Design review: a nanobody against a UspA domain-containing protein

Target, a UspA domain-containing protein from Pseudomonadota: MFNRIMTPVDLAHVDKLERALDCAADLAKHYGLPITYVGVTSSAPGALGHNPKEFSQKLQSFVDGEIDKRGIEATAHTAMANDPATEIDNALIHAIDDTGADLVVMASHLPGAVEYIWPSNGGKIAQHAKCSVMLVRP
Starting nanobody, the first baseline: EVQLVESGGGLVQPGGSLRLSCTASGMIFNILGMGWYRQAPGNQRELAATITSGDIPLYADSVKGRFTISRDKNTVYLQMNSLKPEDTAVYYCHLRLRVSSRKGESYWGQGTQVTVSS

Backbone model:
């Protein structure tokens, strides 16, 4: 039996996550589990990405909407990576440990990010032990 | 008719502790979650802690390790330790009941003020 769901989200492409968000919410309600939505932001300075507080506020607003829309218990968790293109695997693996998740429910692709998550992310996350992964395809 | 009765707020110094309680009464069944949200002046209401229908606690990152939620039937308790000025807020008891396979309905208490200041 699972105890905690983690769902990675990309705030720039939330519209492409709907089916994964549905699956996570359905499982959470079926088993009585909480969800932690994880957003990955750059720790390096930048015009839009150098303010982690602003990113976390946007993530929290998204999560609040999902809670109301889907009737779930959930929180937001912001994970940091200097270069998401090369470090997203490690940021997600670290977030699994930080959140205590034993199930990851995630979209099969995000524009520009899918290659980071699959196939190496799925295999690496599964090999990190004690964590099941559900990849939700369109 | 669902009612939530809260107690336990107050004024404490930094580092202090408070224990909130909330009892749900009325037609209570199919609980999806029960817990506490908080709202500081000028901010949006945010989750502090909740317990799911599977009896699994969930905490906001800002309170992990300091707050402990527990439930006894229709009563939920929030033990707040190592309180900081940032914890100052109105704390609302929250109950989510399942109304269909895909929908929950939220019920809110009147709120209890927690103030942490020297």
């Amino acid at each position: 039996m699972f105890n905690r769901i983690m769902t990675p989200v990309d705030l720039a492409h939330v519209d492409k996550l709907e089916r994964a968000l549905d699956c996570a919410a359905d499982l959470a309600k079926h088993y009585g589990l909480p969800i932690t939505y994880v957003g990955v932001t750059s720790s390096a300075p930048g015009a839009l990405g150098h303010n982690p507080k602003e990113f976390s506020q946007k993530l929290q607003s998204f999560v609040d909407g999902e809670i109301d829309k889907r009737g779930i218990e959930a929180t937001a968790h912001t994970a940091m990576a200097n270069d998401p293109a090369t470090e997203i695997d490690n940021a997600l693996i670290h977030a699994i440990d930080d959140t205590g998740a034993d199930l990851v429910v995630m979209a099969s692709h995000l524009p520009g990010a899918v290659e980071y998550i699959w196939p190496s992310n799925g295999g690496k996350i599964a090999q990190h032990a004690k964590c099941s992964v559900m990849l939700v395809r369109p | 008719e669902v009612q939530l009765v809260e107690s336990g707020g107050g004024l404490v110094q930094p580092g202090g502790s408070l224990r909130l309680s909330c009892t749900a009464s009325g037609m209570i069944f199919n609980i999806l979650g029960m817990g506490w949200y908080r709202q500081a002046p000028g901010n949006q209401r945010e989750l502090a802690a909740t317990i799911t229908s599977g009896d699994i606690p969930l905490y906001a990152d800002s309170v992990k390790g300091r707050f402990t939620i527990s439930r006894d039937k229709n009563t939920v308790y929030l033990q707040m330790n190592s309180l900081k000025p940032e914890d100052t807020a109105v704390y609302y008891c929250h109950l989510r009941l399942r109304v269909s396979s895909r929908k929950g309905e939220s019920y809110w208490g009147q709120g209890t003020q927690v103030t942490v200041s020297s």

No binding experiment stands behind this review; the structures and every effect on binding are computed by a model. Residues are numbered sequentially along each chain as shown.

The site on the target brings together its first strand (Asn3, Arg4), the end of a helix and the loop after it (Asp26 and Lys29 through Pro34), and a second loop running into a strand (Gly71 through His77). It offers exposed backbone, a greasy patch at Leu33 and Pro34, and acidic side chains at Asp26 and Glu73. In the starting model, the nanobody's CDR2 covers most of this. Thr50 hydrogen-bonds to target Glu73, Thr52 to the backbone of Gly32, and Ile56 and Leu58 lie against Pro34. From CDR3, Arg96 forms a salt bridge with Glu73 and Arg102 one with Asp26. Framework residue Asp61 hydrogen-bonds to His77.

The first trial combines Leu32Tyr + Ser53Arg + Gly54Arg + Pro57Glu, one substitution in CDR1 and three in CDR2. The variant is predicted to behave as an improved binder, and it becomes the baseline. Leu32 and Ser53 had only marginal contact with the target. Tyr32 now lies against Lys29, Gly32, Ile72 and Glu73 and hydrogen-bonds to the backbone of Leu33. Arg53 reaches the backbone of Tyr31, and Arg54 the backbone of Phe2 and Tyr31. Residue 57 keeps its own backbone's hydrogen bond to Arg4. The likely reason is that longer polar side chains can use exposed target backbone, though the four changes cannot be credited separately.

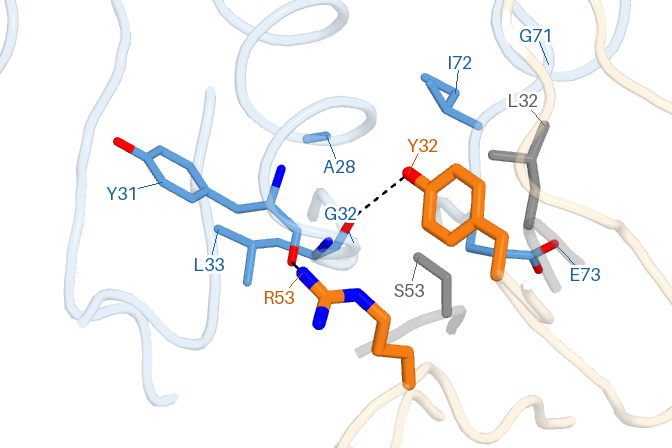
Leu32Tyr and Ser53Arg, with the old side chains in gray, the new ones in orange and target residues including Tyr31, Gly32, Leu33 and Glu73 in blue. These views use one predicted model apiece and draw its polar contacts as dashes; the description keeps to bonds found in a majority of the models.

The second trial makes one substitution in CDR2, Arg54Met. For it, the model expects binding to fall, and by a large margin, so Arg54 stays. In the baseline this arginine hydrogen-bonds to the backbone of target Phe2 and Tyr31. The methionine variant has no reliably predicted pose, so its contacts cannot be read. Methionine is also long but carries no charge and is a poor hydrogen-bonding partner, which probably explains the loss.

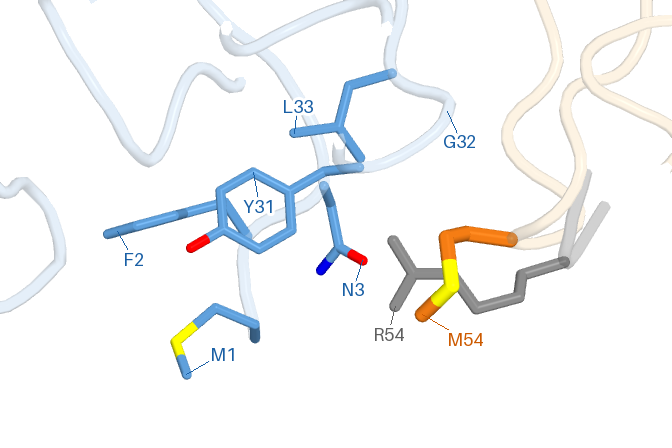
Arg54Met, shown near target Phe2, Asn3, Tyr31 and Gly32.

The third trial is Thr50Asn + Ile56Val + Glu57Asp in CDR2, with Arg96Leu in CDR3. Predicted classification: strongly affinity-reducing; the baseline is unchanged. Before the change, Thr50 bonds to target Glu73, Ile56 sits against Asn3, Arg4 and Pro34, and Arg96 pairs with Glu73 while touching Gly71 and Ile72. The model cannot place the variant with confidence. Leucine has no charge to offer Glu73, so the lost salt bridge is a plausible contributor, but the other three substitutions may matter too.

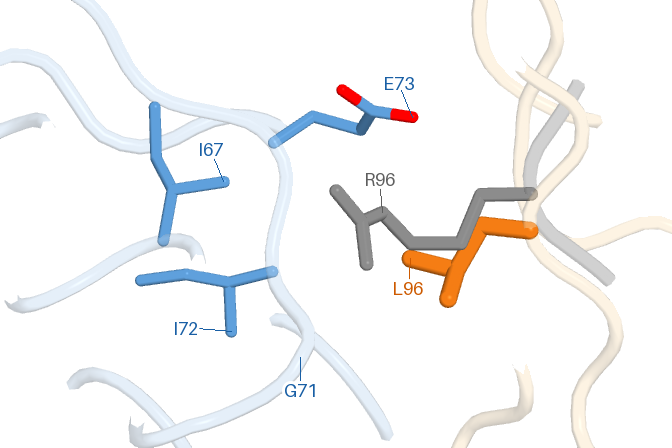
Arg96Leu, shown with target Ile67, Gly71, Ile72 and Glu73.

The fourth trial combines Arg53Gln + Leu58Pro in CDR2 with Arg96Lys + Arg102His in CDR3. The variant is predicted to behave as a badly compromised binder and is set aside. The baseline's Arg53 hydrogen-bonds to the backbone of Tyr31, Leu58 packs against Pro34, Ala74 and Thr75, and the backbone of residue 102 bonds to Lys29. None of these can be traced in the variant, whose pose is uncertain. Lys96 keeps the positive charge opposite Glu73, so loss of charge there cannot be the explanation; the trial does not show which substitution does the damage.

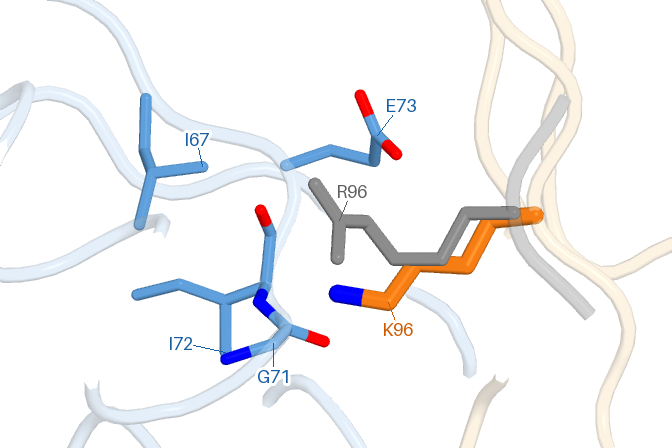
Arg96Lys, laid onto the baseline's pose, with target Ile67, Gly71, Ile72 and Glu73.

The fifth trial revisits several of the same positions with Arg53Tyr + Arg54His in CDR2 and Arg96His + Arg102Lys in CDR3. For this combination, the model expects binding to fall steeply, and the baseline stands. Arg53 and Arg54 had been holding target backbone around Phe2 and Tyr31, while Arg96 paired with Glu73. The variant's own interface is not predicted clearly enough to describe. Tyrosine is uncharged and histidine is mostly so at neutral pH, so weaker positive charge is a reasonable suspect, without singling out a position.

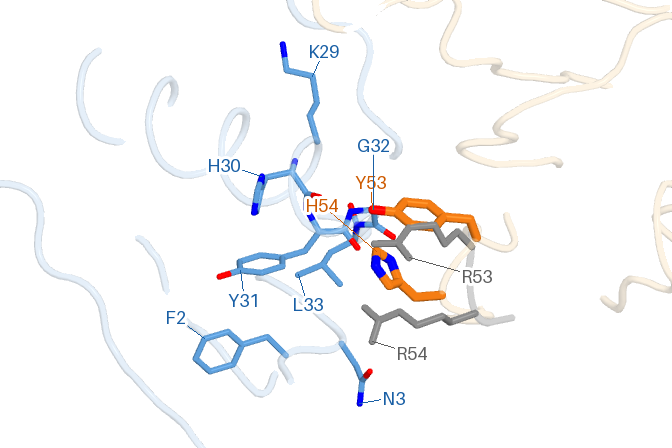
Arg54His and Arg53Tyr, laid onto the baseline's pose, near target Phe2, Asn3, Tyr31 and Gly32.

The sixth trial returns to a single CDR2 position with Arg54Val. Predicted classification: affinity-reducing, again by a large margin, so the arginine is retained. It loses the same starting point as the methionine trial: a side chain bonded to the backbone of Phe2 and Tyr31. Valine is short and nonpolar and cannot make those hydrogen bonds, which probably accounts for the result, although no dependable pose is available to confirm it.

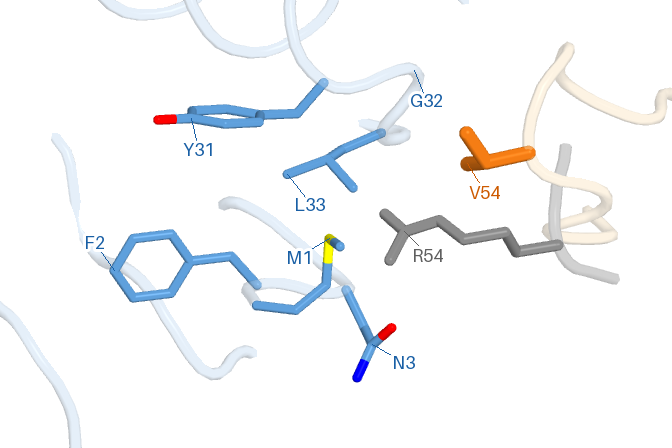
Arg54Val, shown near target Phe2, Asn3, Tyr31 and Gly32.

The seventh trial tests CDR3 alone with Arg96Asp. The variant is predicted to behave as a severely compromised binder, and the baseline does not move. Arg96 lies along Gly71 and Ile72 and forms a salt bridge with target Glu73. Aspartate reverses the charge, putting one acid near another. Repulsion in place of attraction is the likely cause, even though the variant's pose is too uncertain to show where the side chain goes.

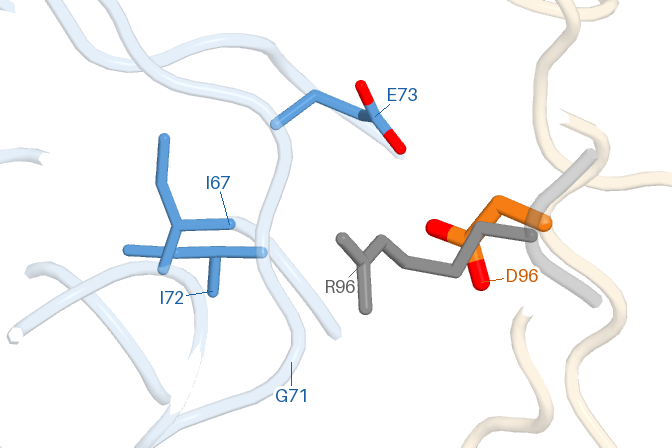
Arg96Asp, laid onto the baseline's pose, with target Gly71, Ile72 and Glu73.

The eighth trial is another single CDR3 substitution, Gly104Thr. For it, the model expects binding to rise, and the threonine joins the baseline. Gly104 had no lasting contact with the target. Thr104 sits against Lys29 and its side chain hydrogen-bonds to the backbone of Gly71. Elsewhere, Arg102 now forms a salt bridge with Asp26 and Arg53 touches Gly32, while Arg98 gives up a bond to the backbone of His30. A small polar side chain where there was none is the simplest explanation for the gain.

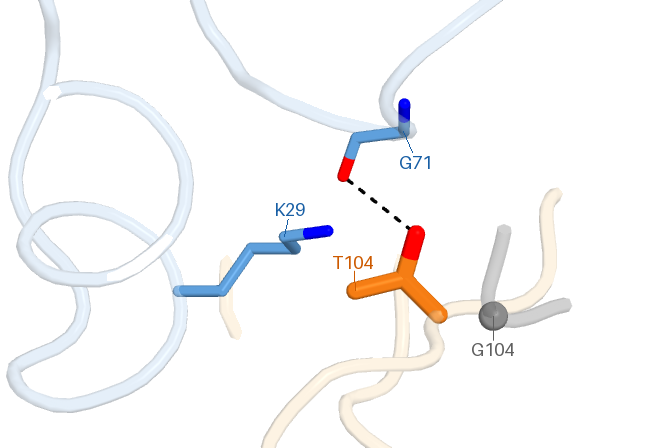
Gly104Thr, shown with target Lys29 and Gly71.

The ninth trial combines Arg53Lys + Ile56Phe in CDR2 with His94Tyr + Arg96Ser in CDR3. Predicted classification: strongly affinity-reducing; nothing is carried forward. In the baseline, Ile56 rests on Asn3, Arg4 and Pro34, His94 has only slight contact with Glu73, and Arg96 both pairs with Glu73 and bonds to the backbone of Ile72. The model does not settle on a pose for the variant. Serine is short and uncharged, so it cannot replace the salt bridge; how far the other three substitutions add to the loss is unknown.

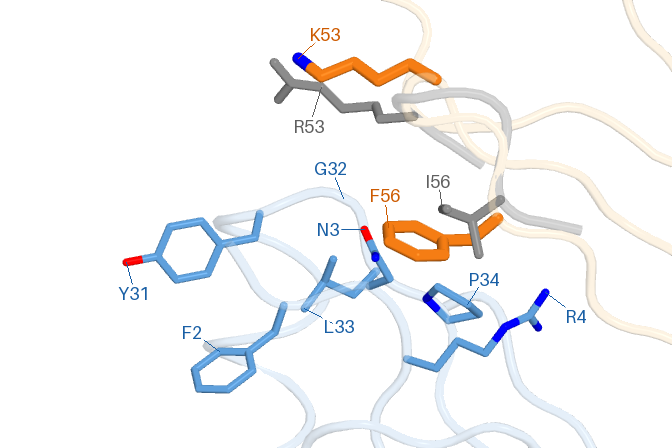
Ile56Phe and Arg53Lys, laid onto the baseline's pose, near target Asn3, Arg4, Gly32 and Pro34.

The tenth trial changes one CDR3 residue, Val99Ile. The variant is predicted to behave as a binder equivalent to the baseline, which keeps its valine. Neither side chain has a steady contact with the target, and the two are similar in size and greasiness, so little change is unsurprising.

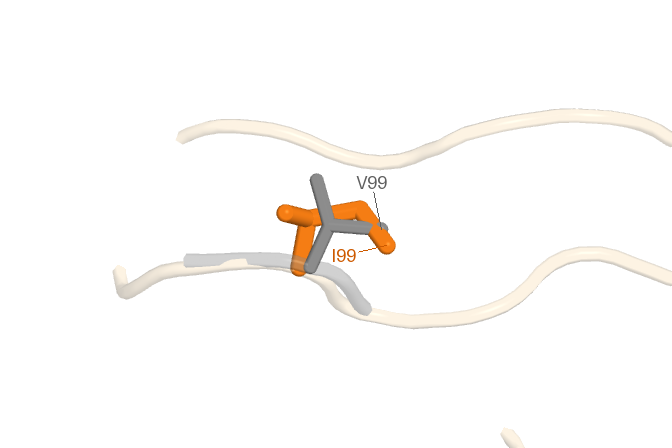
Val99Ile, with no target residue close enough to be drawn.

The eleventh trial joins Tyr32Phe in CDR1, Thr52Pro + Arg53Tyr in CDR2 and Arg98His in CDR3. For this set, the model expects binding to fall sharply, and the baseline remains. Tyr32 had been hydrogen-bonding to Leu33 and Glu73, Thr52 packing on Pro34 and Glu73, and Arg98 bonding to the backbone of Lys29. The variant's contacts cannot be resolved. Phenylalanine lacks tyrosine's hydroxyl and proline lacks threonine's, so lost hydrogen bonding may contribute, but the trial isolates no single cause.

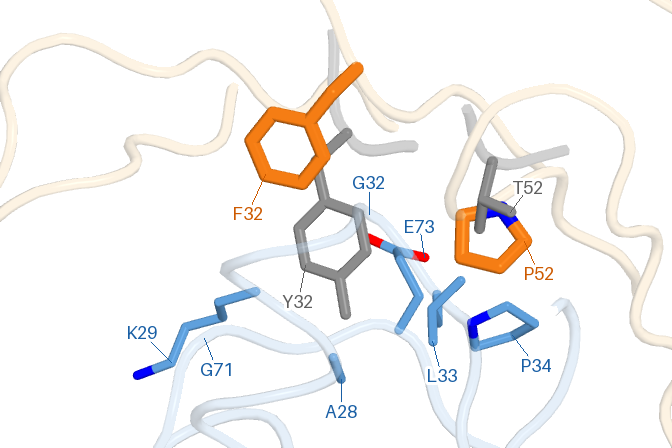
Tyr32Phe and Thr52Pro, laid onto the baseline's pose, near target Gly32, Leu33, Pro34 and Glu73.

The twelfth trial combines Tyr32Glu in CDR1, Asp55Gly in CDR2 and Arg98Leu + Val99Ile in CDR3. Predicted classification: affinity-enhancing, and all four substitutions enter the baseline. The contacts do not readily explain this. Tyr32 gives up its broad contact, leaving Glu32 just grazing Glu73, and Leu98 loses the bond Arg98 made to the backbone of Lys29. Residues 55 and 99 have no steady contact before or after. The gains lie in the framework, where Gln44 now hydrogen-bonds to target Ser61 and Asp64 and Glu46 packs on Gln60. Val99Ile made little difference alone, but the credit among the others stays open.

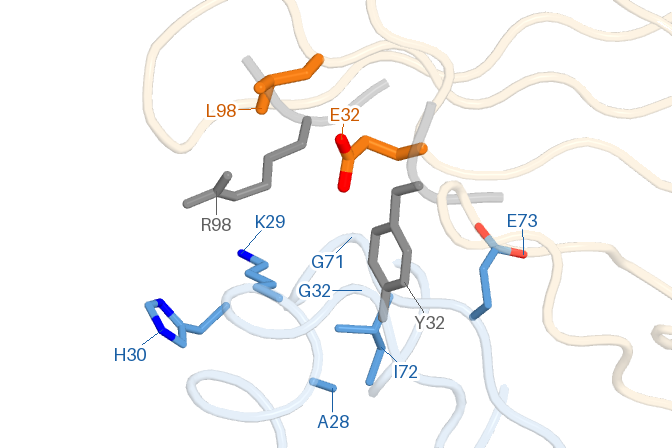
Tyr32Glu and Arg98Leu, shown near target Lys29, His30, Gly32, Ile72 and Glu73.

The thirteenth trial is Gly33Lys in CDR1, Arg53Gln + Ile56Glu in CDR2 and Arg96Ser in CDR3. The variant is predicted to behave as a heavily compromised binder and is not kept. In the baseline, Arg53 bonds to the backbone of Lys29 and His30, Ile56 fills a spot against Asn3, Arg4 and Pro34, and Arg96 pairs with Glu73. No trustworthy pose emerges for the variant. Putting a charged glutamate in place of greasy Ile56 and removing the charge of Arg96 both look unfavorable, but their shares cannot be separated.

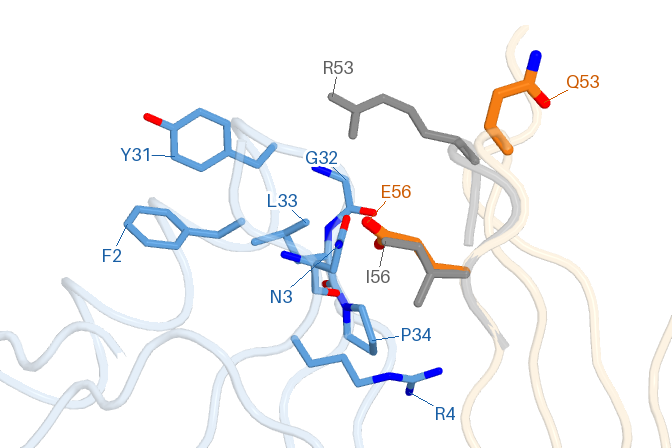
Arg53Gln and Ile56Glu, laid onto the baseline's pose, near target Asn3, Arg4, Gly32 and Pro34.

The fourteenth trial is a single CDR2 substitution, Arg54Lys. For it, the model expects binding to hold, and the baseline keeps arginine. Arg54 bonds to the backbone of Phe2 and Tyr31 and to the side chain of Asn3. Lys54 keeps the bond to Phe2 and the contact with Gly32 but loses the other two. Both side chains are long, flexible and positive, which probably makes them interchangeable here.

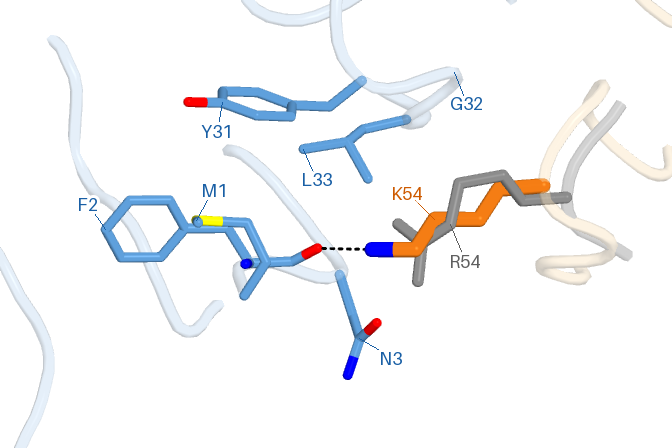
Arg54Lys, shown near target Phe2, Asn3, Tyr31 and Gly32.

The fifteenth trial combines Gly33Ser in CDR1, Thr52Phe + Leu58Val in CDR2 and Arg96Asn in CDR3. Predicted classification: affinity-reducing, by a large margin, so the baseline holds. Here the contacts can be read. Ser33 gains a hydrogen bond to Glu73, and Phe52 spreads over Gly32, Leu33, Pro34 and Glu73 but loses threonine's bond to the Gly32 backbone. Val58 keeps Pro34 and drops Ala74 and Thr75. Asn96 loses the salt bridge, and the Gln44 bonds to Ser61 and Asp64 disappear. Lost polar and charged contacts probably outweigh the added greasy surface.

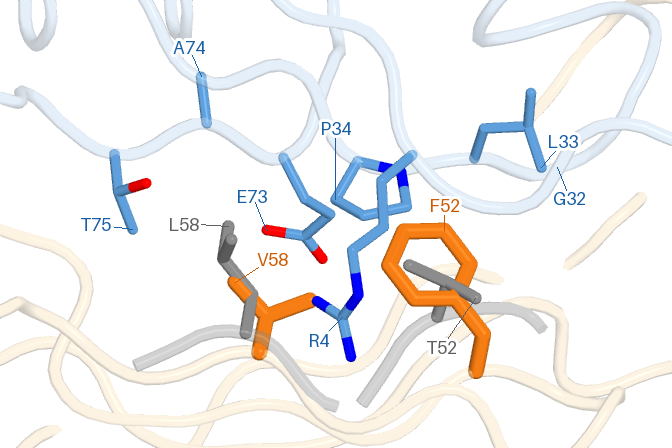
Thr52Phe and Leu58Val, shown near target Gly32, Pro34, Glu73, Ala74 and Thr75.

The sixteenth trial is Gly33Ala in CDR1, Tyr59Arg in CDR2 and Arg96Lys + Arg102Phe in CDR3. The variant is predicted to behave as a greatly weakened binder, and the baseline is retained. Arg102 had formed a salt bridge with target Asp26, and Tyr59 only grazed Thr75. The variant has no dependable pose. Phenylalanine cannot pair with Asp26, a plausible part of the loss, though three other substitutions came with it.

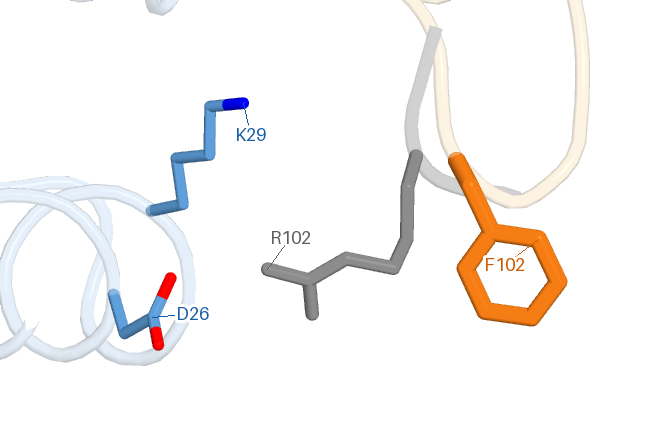
Arg102Phe, laid onto the baseline's pose, with target Asp26 and Lys29.

The best design overall is therefore the one set by the twelfth trial, predicted to bind far better than the starting nanobody: EVQLVESGGGLVQPGGSLRLSCTASGMIFNIEGMGWYRQAPGNQRELAATITRRGIELYADSVKGRFTISRDKNTVYLQMNSLKPEDTAVYYCHLRLLISSRKTESYWGQGTQVTVSS

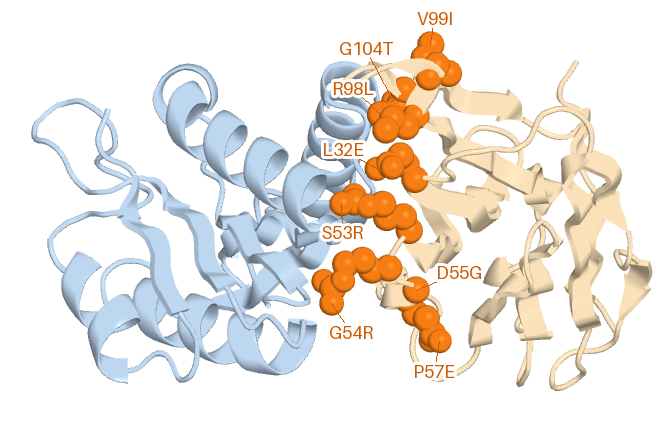
The whole final complex, with the target in pale blue, the binder in pale orange and the side chains that differ from the start as orange spheres.

What the predictions favor is a binder that answers this target's acids with positive charge and its exposed backbone with polar reach. Position 96 is the clearest case. Arginine pairs with target Glu73, aspartate alone is predicted to be very costly, and every combination that replaced Arg96 lost badly, even with lysine. Position 54 wants a long, positive side chain: arginine and lysine come out alike, while methionine and valine each fail alone. Threonine at 104 is favored over glycine, touching Lys29 and the backbone of Gly71.

Other advice is less certain because the substitutions came together. Arg53, reaching the backbone of Lys29 and His30, and Arg102, facing Asp26, are worth keeping. So are Thr50 and Thr52, and the greasy Ile56 and Leu58 over Pro34; every combination that altered any of these was predicted to be much worse. The same holds for the small Gly33. Position 32 remains unsettled, since both tyrosine and glutamate arrived in improved combinations. Position 99, away from the target, tolerates valine or isoleucine. Above all, avoid an acid at 96 or an uncharged, nonpolar side chain at 54, and test the grouped positions one at a time before relying on them.